Engineer: The target is a DsrE family protein from Leptospirillum, possibly one domain of it: MACTTFSCGRAEHEPKKLVPRVLFMKTGILLSTHPEKGDARLVRSLVEEALKREDKVYLYLLDDATLYLRESWPNDLVDRGVHVYSCAYGAQNRKIYDSGKTTFCGLVVLTQLMEGCDRFVSFN

The starting binder is a nanobody, numbered sequentially along its chain: QVQLQESGGGLVQAGGSLRLSCAASGSIDSDDVMGWYRQAPGKQREFVAISAFEGTDYAGSVKGRFTISRDNAKNTVYLQMNSLEPEDTAVYYCNVSKGGRQYWGQGTQVTVSA

Backbone model:
């Protein structure tokens, strides 16, 4: 789990250490393209890599990507601990009223993810 | 696991105000998302307000009239509802998204009479 560094010499004690990188990186992903463009496969692969690194993973579904709420994989990601948000306005405009296991929200959440994540990738 | 207890619903005349509260069991971190949703009879549950990170967001139909706030020390989120309209009549549900999972309260009835 944690990495430690040892000091040498007269010791003291203080284990001087370079703290290794933060173990819990935050990876955010914006997906806004229509399912027919096929970006979901790349997004899901990116999520798998981030989960292997034990990142906290956030996915935001915007615009045409809210159509993915008709599919099962966003719910599957939530079951695996991914924070999945869906634009309420975009979904409503596409007559999708059930967020499933995802969280309906507005654009403020997206801007907060862009500011707060250590890595942020968008598919537009 | 997170358990949520809503309170503050009731009957109010149009133009009136109500304040909803939702107390969560366990600690709520700054990364946790808390919000309010509502469901009128025969309709789908809809987003009302959300408090996420350092920001808030509102459904267009309630913006300017409703205010969400949170007290992390008390693990509680509030919804101040002003200028209530009959169209606001619904069961209001508290939601917390923690660790990628959503937790829901049982809901509290708000009824706005004309």
């Amino acid at each position: 789990m944690a990495c430690t560094t040892f000091s040498c010499g007269r010791a003291e004690h203080e284990p001087k250490k370079l703290v290794p990188r933060v173990l819990f990186m935050k990876t955010g992903i914006l997906l806004s393209t229509h399912p027919e463009k096929g970006d979901a496969r790349l997004v899901r692969s990116l999520v798998e890599e981030a989960l292997k690194r034990e990142d906290k993973v956030y996915l935001y579904l915007l615009d045409d990507a809210t159509l993915y709420l008709r599919e099962s994989w966003p719910n599957d990601l939530v079951d695996r601990g991914v924070h999945v948000y869906s634009c309420a306005y975009g979904a409503q405009n596409r007559k999708i009223y059930d967020s499933g296991k995802t969280t309906f929200c507005g654009l403020v959440v997206l801007t907060q993810l862009m500011e707060g994540c250590d890595r942020f990738v968008s598919f537009n | 696991q997170v358990q949520l207890q809503e309170s503050g619903g009731g009957l109010v005349q149009a133009g009136g105000s109500l304040r909803l509260s939702c107390a969560a069991s366990g600690s709520i971190d700054s990364d946790d998302v808390m919000g309010w949703y509502r469901q009128a009879p025969g309709k789908q549950r809809e987003f009302v307000a959300i408090s996420a990170f350092e920001g808030t967001d509102y459904a267009g139909s309630v913006k300017g009239r409703f205010t969400i706030s949170r007290d992390n020390a008390k693990n509680t989120v509030y919804l101040q509802m002003n200028s209530l309209e009959p169209e606001d009549t619904a069961v209001y549900y508290c939601n917390v998204s923690k660790g990628g999972r959503q937790y829901w309260g049982q809901g509290t009835q708000v009824t706005v009479s004309a």

Where does it sit?

Analyst: It lies across target strands carrying Tyr58, His83, Tyr85 and Thr103 to Cys105, and the helical stretch from Leu107 to Leu113. All three CDR loops and part of the framework make contact. Every structure and binding outcome here is a computed prediction, with no assay behind it.

Engineer: The first candidate has asparagine in place of Gln102, in CDR3. That glutamine hydrogen-bonds to the backbone of target Lys101 and Thr102, and both bonds to and packs against Thr103. What is the impact on binding strength?

Analyst: Predicted strength decreases, so the starting design remains the current lead. Asparagine keeps the hydrogen bonds but loses the packing. One carbon shorter, it may fit this stretch less comfortably.

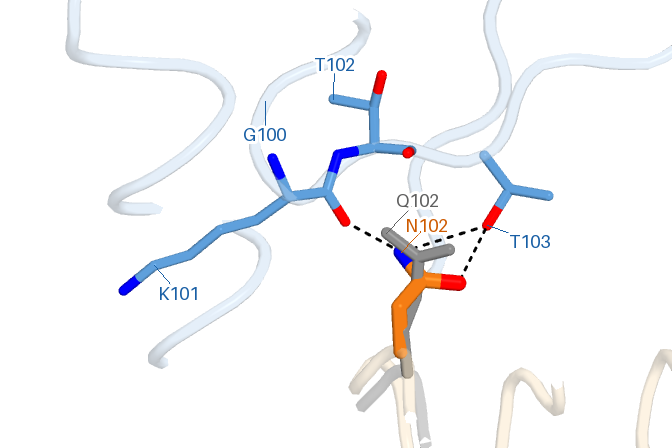
Asparagine in place of Gln102 beside target Lys101, Thr102 and Thr103, with the old side chain gray, the new one orange and target residues blue. These views use one predicted model apiece and draw its polar contacts as dashes; only those that persist from model to model count as bonds in the text.

Engineer: Suppose CDR3 takes asparagine in place of Gly99 and alanine in place of Gly100. The first grazes target Gly81 and His83, and the second bonds to His83 through its backbone. What happens?

Analyst: Binding likely improves, and both substitutions enter the current lead. Asn99 only brushes His83, while Ala100 packs against target Gly81, Val82 and His83. Binder Glu54 also gains a backbone hydrogen bond to target Gln112. The methyl may fill a small space, and replacing two glycines may stiffen the loop, but neither substitution can be credited alone.

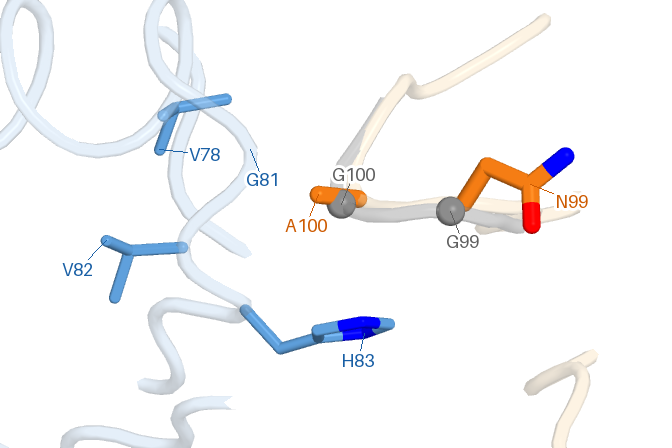
Asparagine in place of Gly99 and alanine in place of Gly100, near target Gly81, Val82 and His83.

Engineer: Val33, in CDR1, rests against target Tyr85. With tyrosine in place of Val33, does the binder lose grip?

Analyst: Yes, its predicted grip loosens sharply. The new ring still meets Tyr85, but binder Ile50 loses its packing on target Val109, and binder Gln102 its packing on Thr103. The bulk probably disturbs the fit nearby.

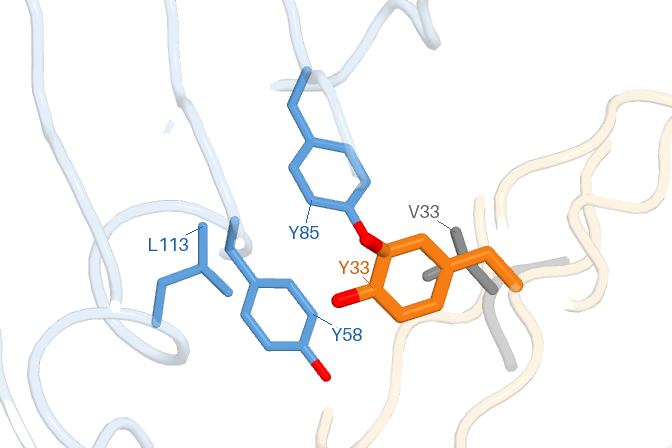
Tyrosine in place of Val33, with target Tyr58, Tyr85 and Leu113.

Engineer: What is the effect of threonine in place of Ala100, which sits against target Gly81, Val82 and His83?

Analyst: Computed binding strength falls steeply. Threonine bonds to the backbone of target Val78 but loses Val82. Farther off, binder Tyr37 and Asp57 each lose a hydrogen bond, and Ile50 leaves target Val109. A branched side chain may be too large to let the binder seat properly.

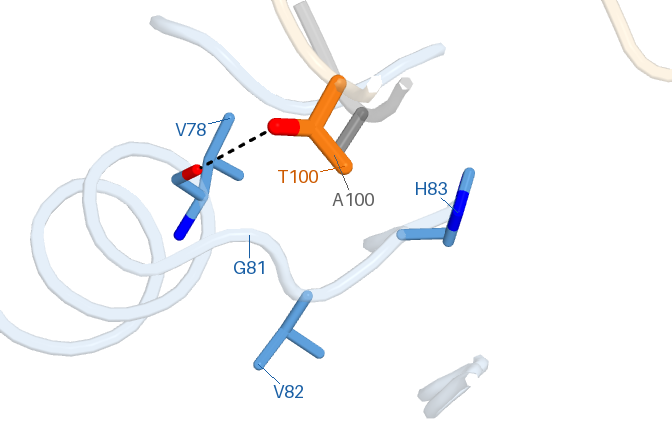
Threonine in place of Ala100, with target Val78, Gly81, Val82 and His83.

Engineer: Suppose CDR2 carries isoleucine in place of Phe53 and histidine in place of Asp57. Phe53 packs against target Gln112 and Leu113. Asp57 touches Gly106 and Val108 and bonds to the backbone of Leu107 and Val108. What follows?

Analyst: Binding probably weakens greatly, and no reliable pose emerges. Aspartate suits the exposed backbone NH groups at the start of a helix, a role histidine would likely fill poorly. Losing the aromatic ring could matter too.

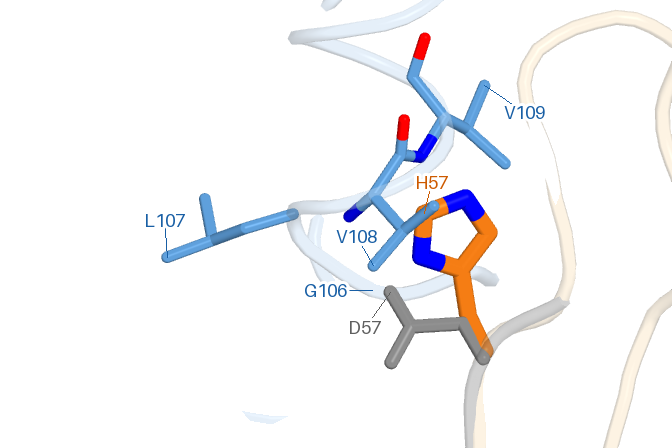
Histidine in place of Asp57, laid onto the earlier design's pose beside target Gly106 to Val109.

Engineer: Take glycine in place of Glu54, whose backbone bonds to target Gln112, with asparagine in place of Gln102, which contacts target Lys101 to Thr103. Does the grip loosen?

Analyst: Yes, in the prediction it does. Gly54 makes no lasting contact. Asn102 still bonds to Lys101 and Thr103 but loses the Thr102 bond and the packing. Asparagine already fares worse alone, so the glycine's share is unclear.

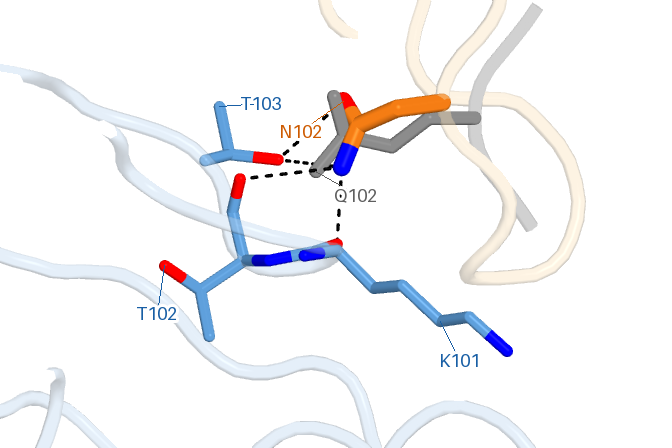
Asparagine in place of Gln102, with target Lys101, Thr102 and Thr103.

Engineer: Asp31, in CDR1, forms salt bridges with target Lys26 and Lys56, and Phe53 lies against Gln112 and Leu113. What is the impact of arginine in place of Asp31 plus tyrosine in place of Phe53?

Analyst: Predicted strength drops heavily, and the binder's placement becomes uncertain. A positive charge facing two lysines is a plausible cause, though the added hydroxyl at 53 may contribute.

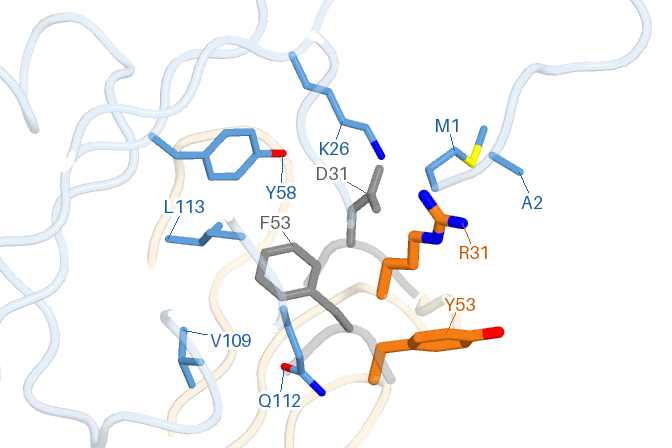
Arginine in place of Asp31 and tyrosine in place of Phe53, with target residues including Lys26, Tyr58, Gln112 and Leu113.

Engineer: Suppose the only substitution is glycine in place of Asp31, the partner of those two lysines. How does binding respond?

Analyst: It is expected to weaken greatly, again without a dependable pose. Glycine introduces no repulsion, so the loss of the acid, perhaps with added loop flexibility, appears to be enough.

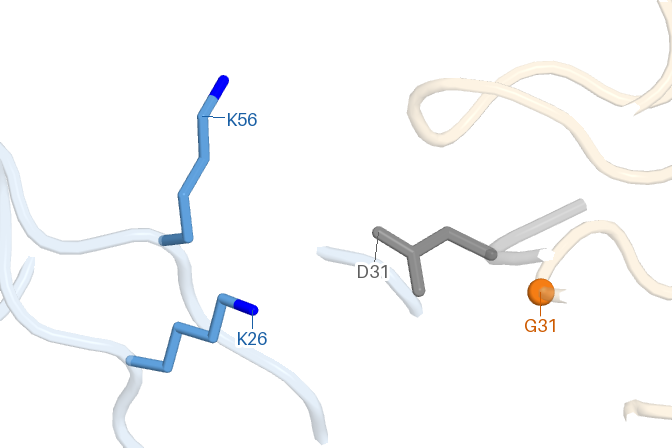
Glycine in place of Asp31, with target Lys26 and Lys56.

Engineer: Gly55, in CDR2, only skims target Val108 and Gln112. Does threonine in place of Gly55 cost any grip?

Analyst: No, the modelled grip tightens, and Thr55 joins the current lead. It packs against both residues, and binder Phe53 gains contact with target Tyr85 and Val109. Binder Glu54 loses its bond to Gln112, and Gln102 its Thr102 bond and Thr103 packing. Filling the space beside the helix seems to outweigh those losses.

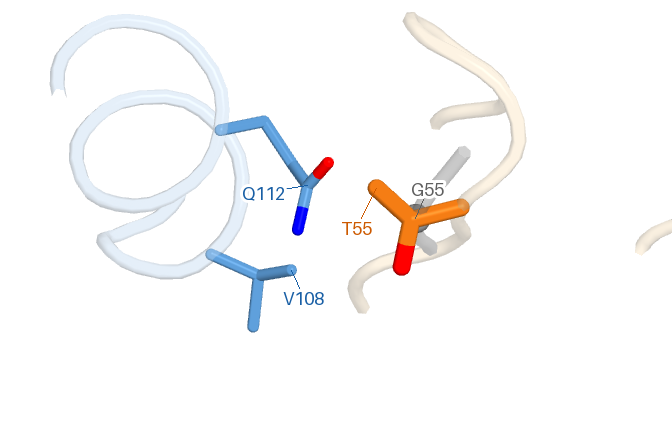
Threonine in place of Gly55, with target Val108 and Gln112.

Engineer: Asp31 now pairs with target Lys56, and Asp57 bonds to the backbone from Gly106 to Val108. What is the effect of glutamate in place of Asp31 and leucine in place of Asp57?

Analyst: Computed strength decreases, and the pose shifts. Glu31 finds no stable partner, while Leu57 lies against target Tyr89 and Gly106. Binder Phe47 trades target Phe104 and Cys105 for Tyr89 and Gln92, Tyr37 loses its bond to Phe104, and Val33 picks up Thr103. Leucine's side chain cannot hydrogen-bond, which may let the binder slide, but the two effects are not separable.

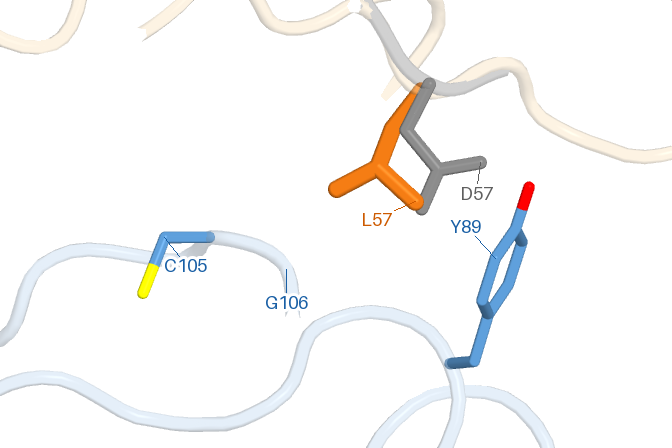
Leucine in place of Asp57 near target Tyr89, Cys105 and Gly106, with the old binder laid onto the new pose.

Engineer: In the current lead, Gln102 just bonds to target Thr103. Suppose we put asparagine in place of Gln102 in this setting. What happens?

Analyst: Binding probably weakens. Asparagine keeps that bond and even adds one to the backbone of target Lys101, so the contacts do not explain the decline.

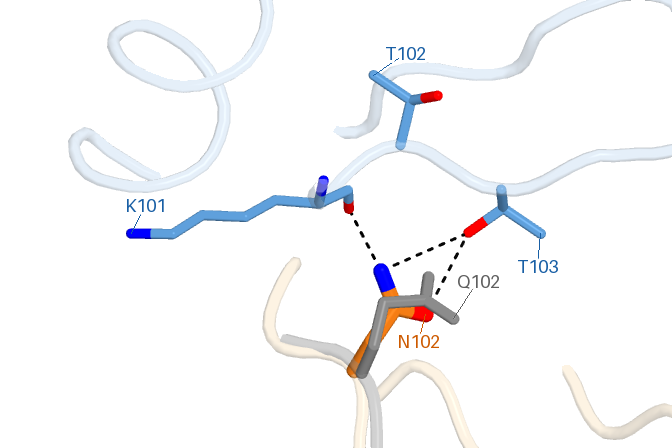
Asparagine in place of Gln102, alongside target Lys101, Thr102 and Thr103.

Engineer: Val33 now makes only glancing contact with target Tyr85. Does leucine in place of Val33 loosen the grip?

Analyst: No, the predicted grip stays about the same, and the current lead keeps valine. Leucine packs against Tyr85 and binder Gln102 gains contacts, but binder Phe47, Phe53 and Asp57 each give one up. The position seems to tolerate modest growth, with gains and losses cancelling.

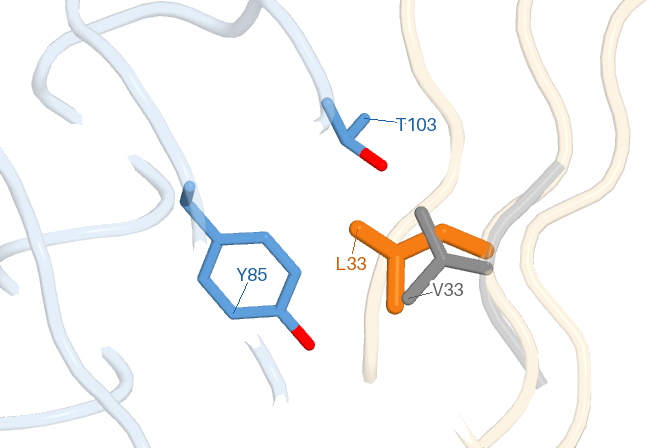
Leucine in place of Val33, with target Tyr85 and Thr103.

Engineer: What is the impact of glutamine in place of Ala100, now resting on target Gly81 and His83?

Analyst: Modelled strength falls sharply. Glutamine still touches Gly81 and swaps packing on His83 for a hydrogen bond, while binder Gln102 regains its bond to target Thr102. Those bonds do not account for a loss. As with threonine, crowding is a reasonable guess.

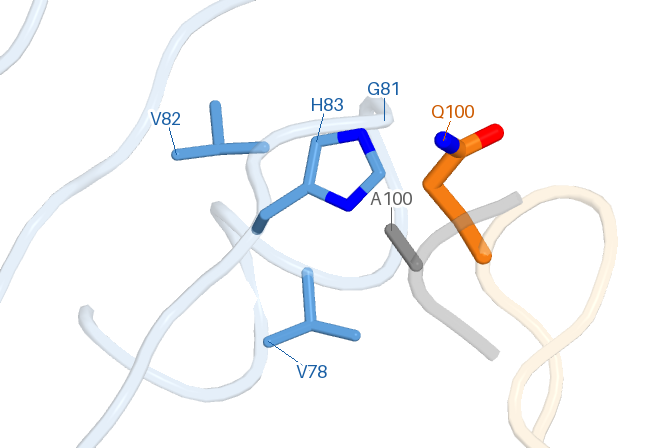
Glutamine in place of Ala100, with target Val78, Gly81, Val82 and His83.

Engineer: Ile50, in CDR2, packs against target Cys105, and Ala100 against Gly81 and His83. Suppose we use lysine in place of Ile50 and valine in place of Ala100. What becomes of binding?

Analyst: It likely becomes much weaker, with no trustworthy pose. Lysine would bring a charge into a nonpolar contact, and valine is branched like threonine. Either could be responsible.

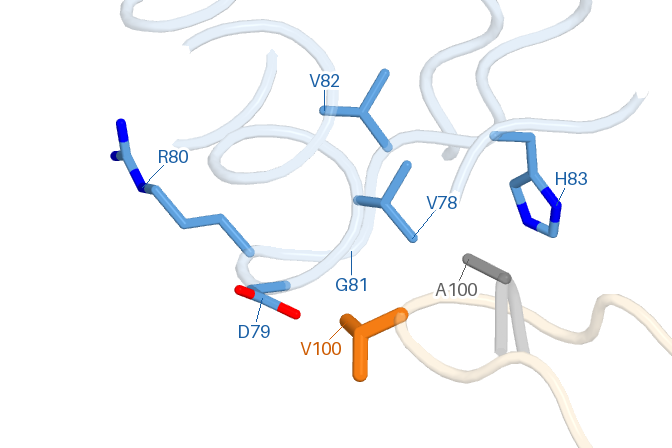
Valine in place of Ala100, with target Val78 to His83.

Engineer: Asp57 bonds to the backbone of target Gly106, Leu107 and Val108. With asparagine in place of Asp57, does the binder lose grip?

Analyst: Yes, the expected grip loosens drastically, and no convincing pose remains. The two side chains are nearly the same size, which points to charge. A carboxylate accepts hydrogen bonds at both oxygens and complements the helix's positive end, whereas the neutral amide has one acceptor.

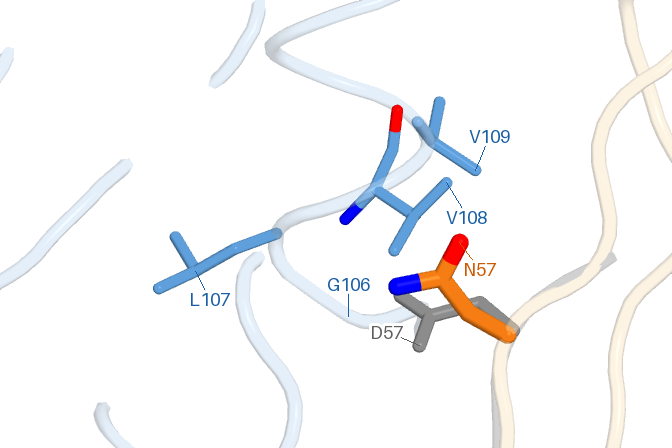
Asparagine in place of Asp57, laid onto the earlier design's pose beside target Gly106 to Val109.

Engineer: Binder Ser97, in CDR3, has no consistent target contact. What is the effect of glutamate in place of Ser97?

Analyst: Predicted strength increases, and Glu97 enters the current lead. It hydrogen-bonds to and packs against both target His83 and Tyr85. Binder Gln102 regains its Thr102 bond, while Asp57 loses its bond to Gly106. The longer side chain apparently reaches two polar rings that serine cannot.

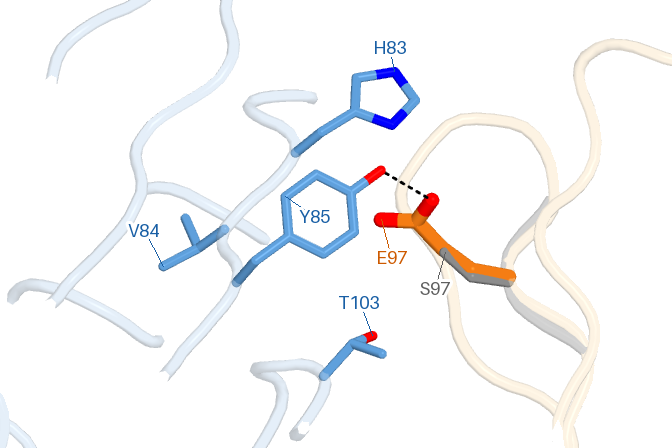
Glutamate in place of Ser97, with target His83, Val84, Tyr85 and Thr103.

Engineer: Which design is best overall?

Analyst: The one combining Thr55, Glu97, Asn99 and Ala100. It is predicted to bind far better than the start, with a confidently modelled interface: QVQLQESGGGLVQAGGSLRLSCAASGSIDSDDVMGWYRQAPGKQREFVAISAFETTDYAGSVKGRFTISRDNAKNTVYLQMNSLEPEDTAVYYCNVEKNARQYWGQGTQVTVSA

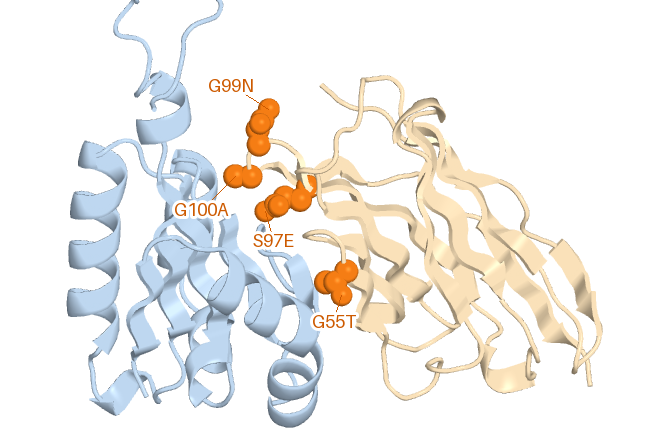
The whole final complex, with the target pale blue, the binder pale orange and side chains that differ from the start as orange spheres.

Engineer: What does this target want from a binder?

Analyst: The predictions favor three acids on the binder: Asp31 facing target Lys56, Asp57 at the backbone of Leu107 and Val108, and Glu97 reaching His83 and Tyr85. They favor threonine at 55 against the helix, alanine at 100 against Gly81 and His83, and glutamine over asparagine at 102. Position 33 accepts valine or leucine.

Binder Phe47, Ile50 and Phe53 supply nonpolar packing around target Phe104, Cys105 and the helix, supported by Tyr37's bond to the Phe104 backbone and Gln44's contact with target Tyr97. None of these is varied alone, so their exact requirements are less certain.

The predictions disfavor removing the charge at 31 or 57, placing tyrosine at 33, and going larger than alanine at 100, even when the larger side chain adds a hydrogen bond.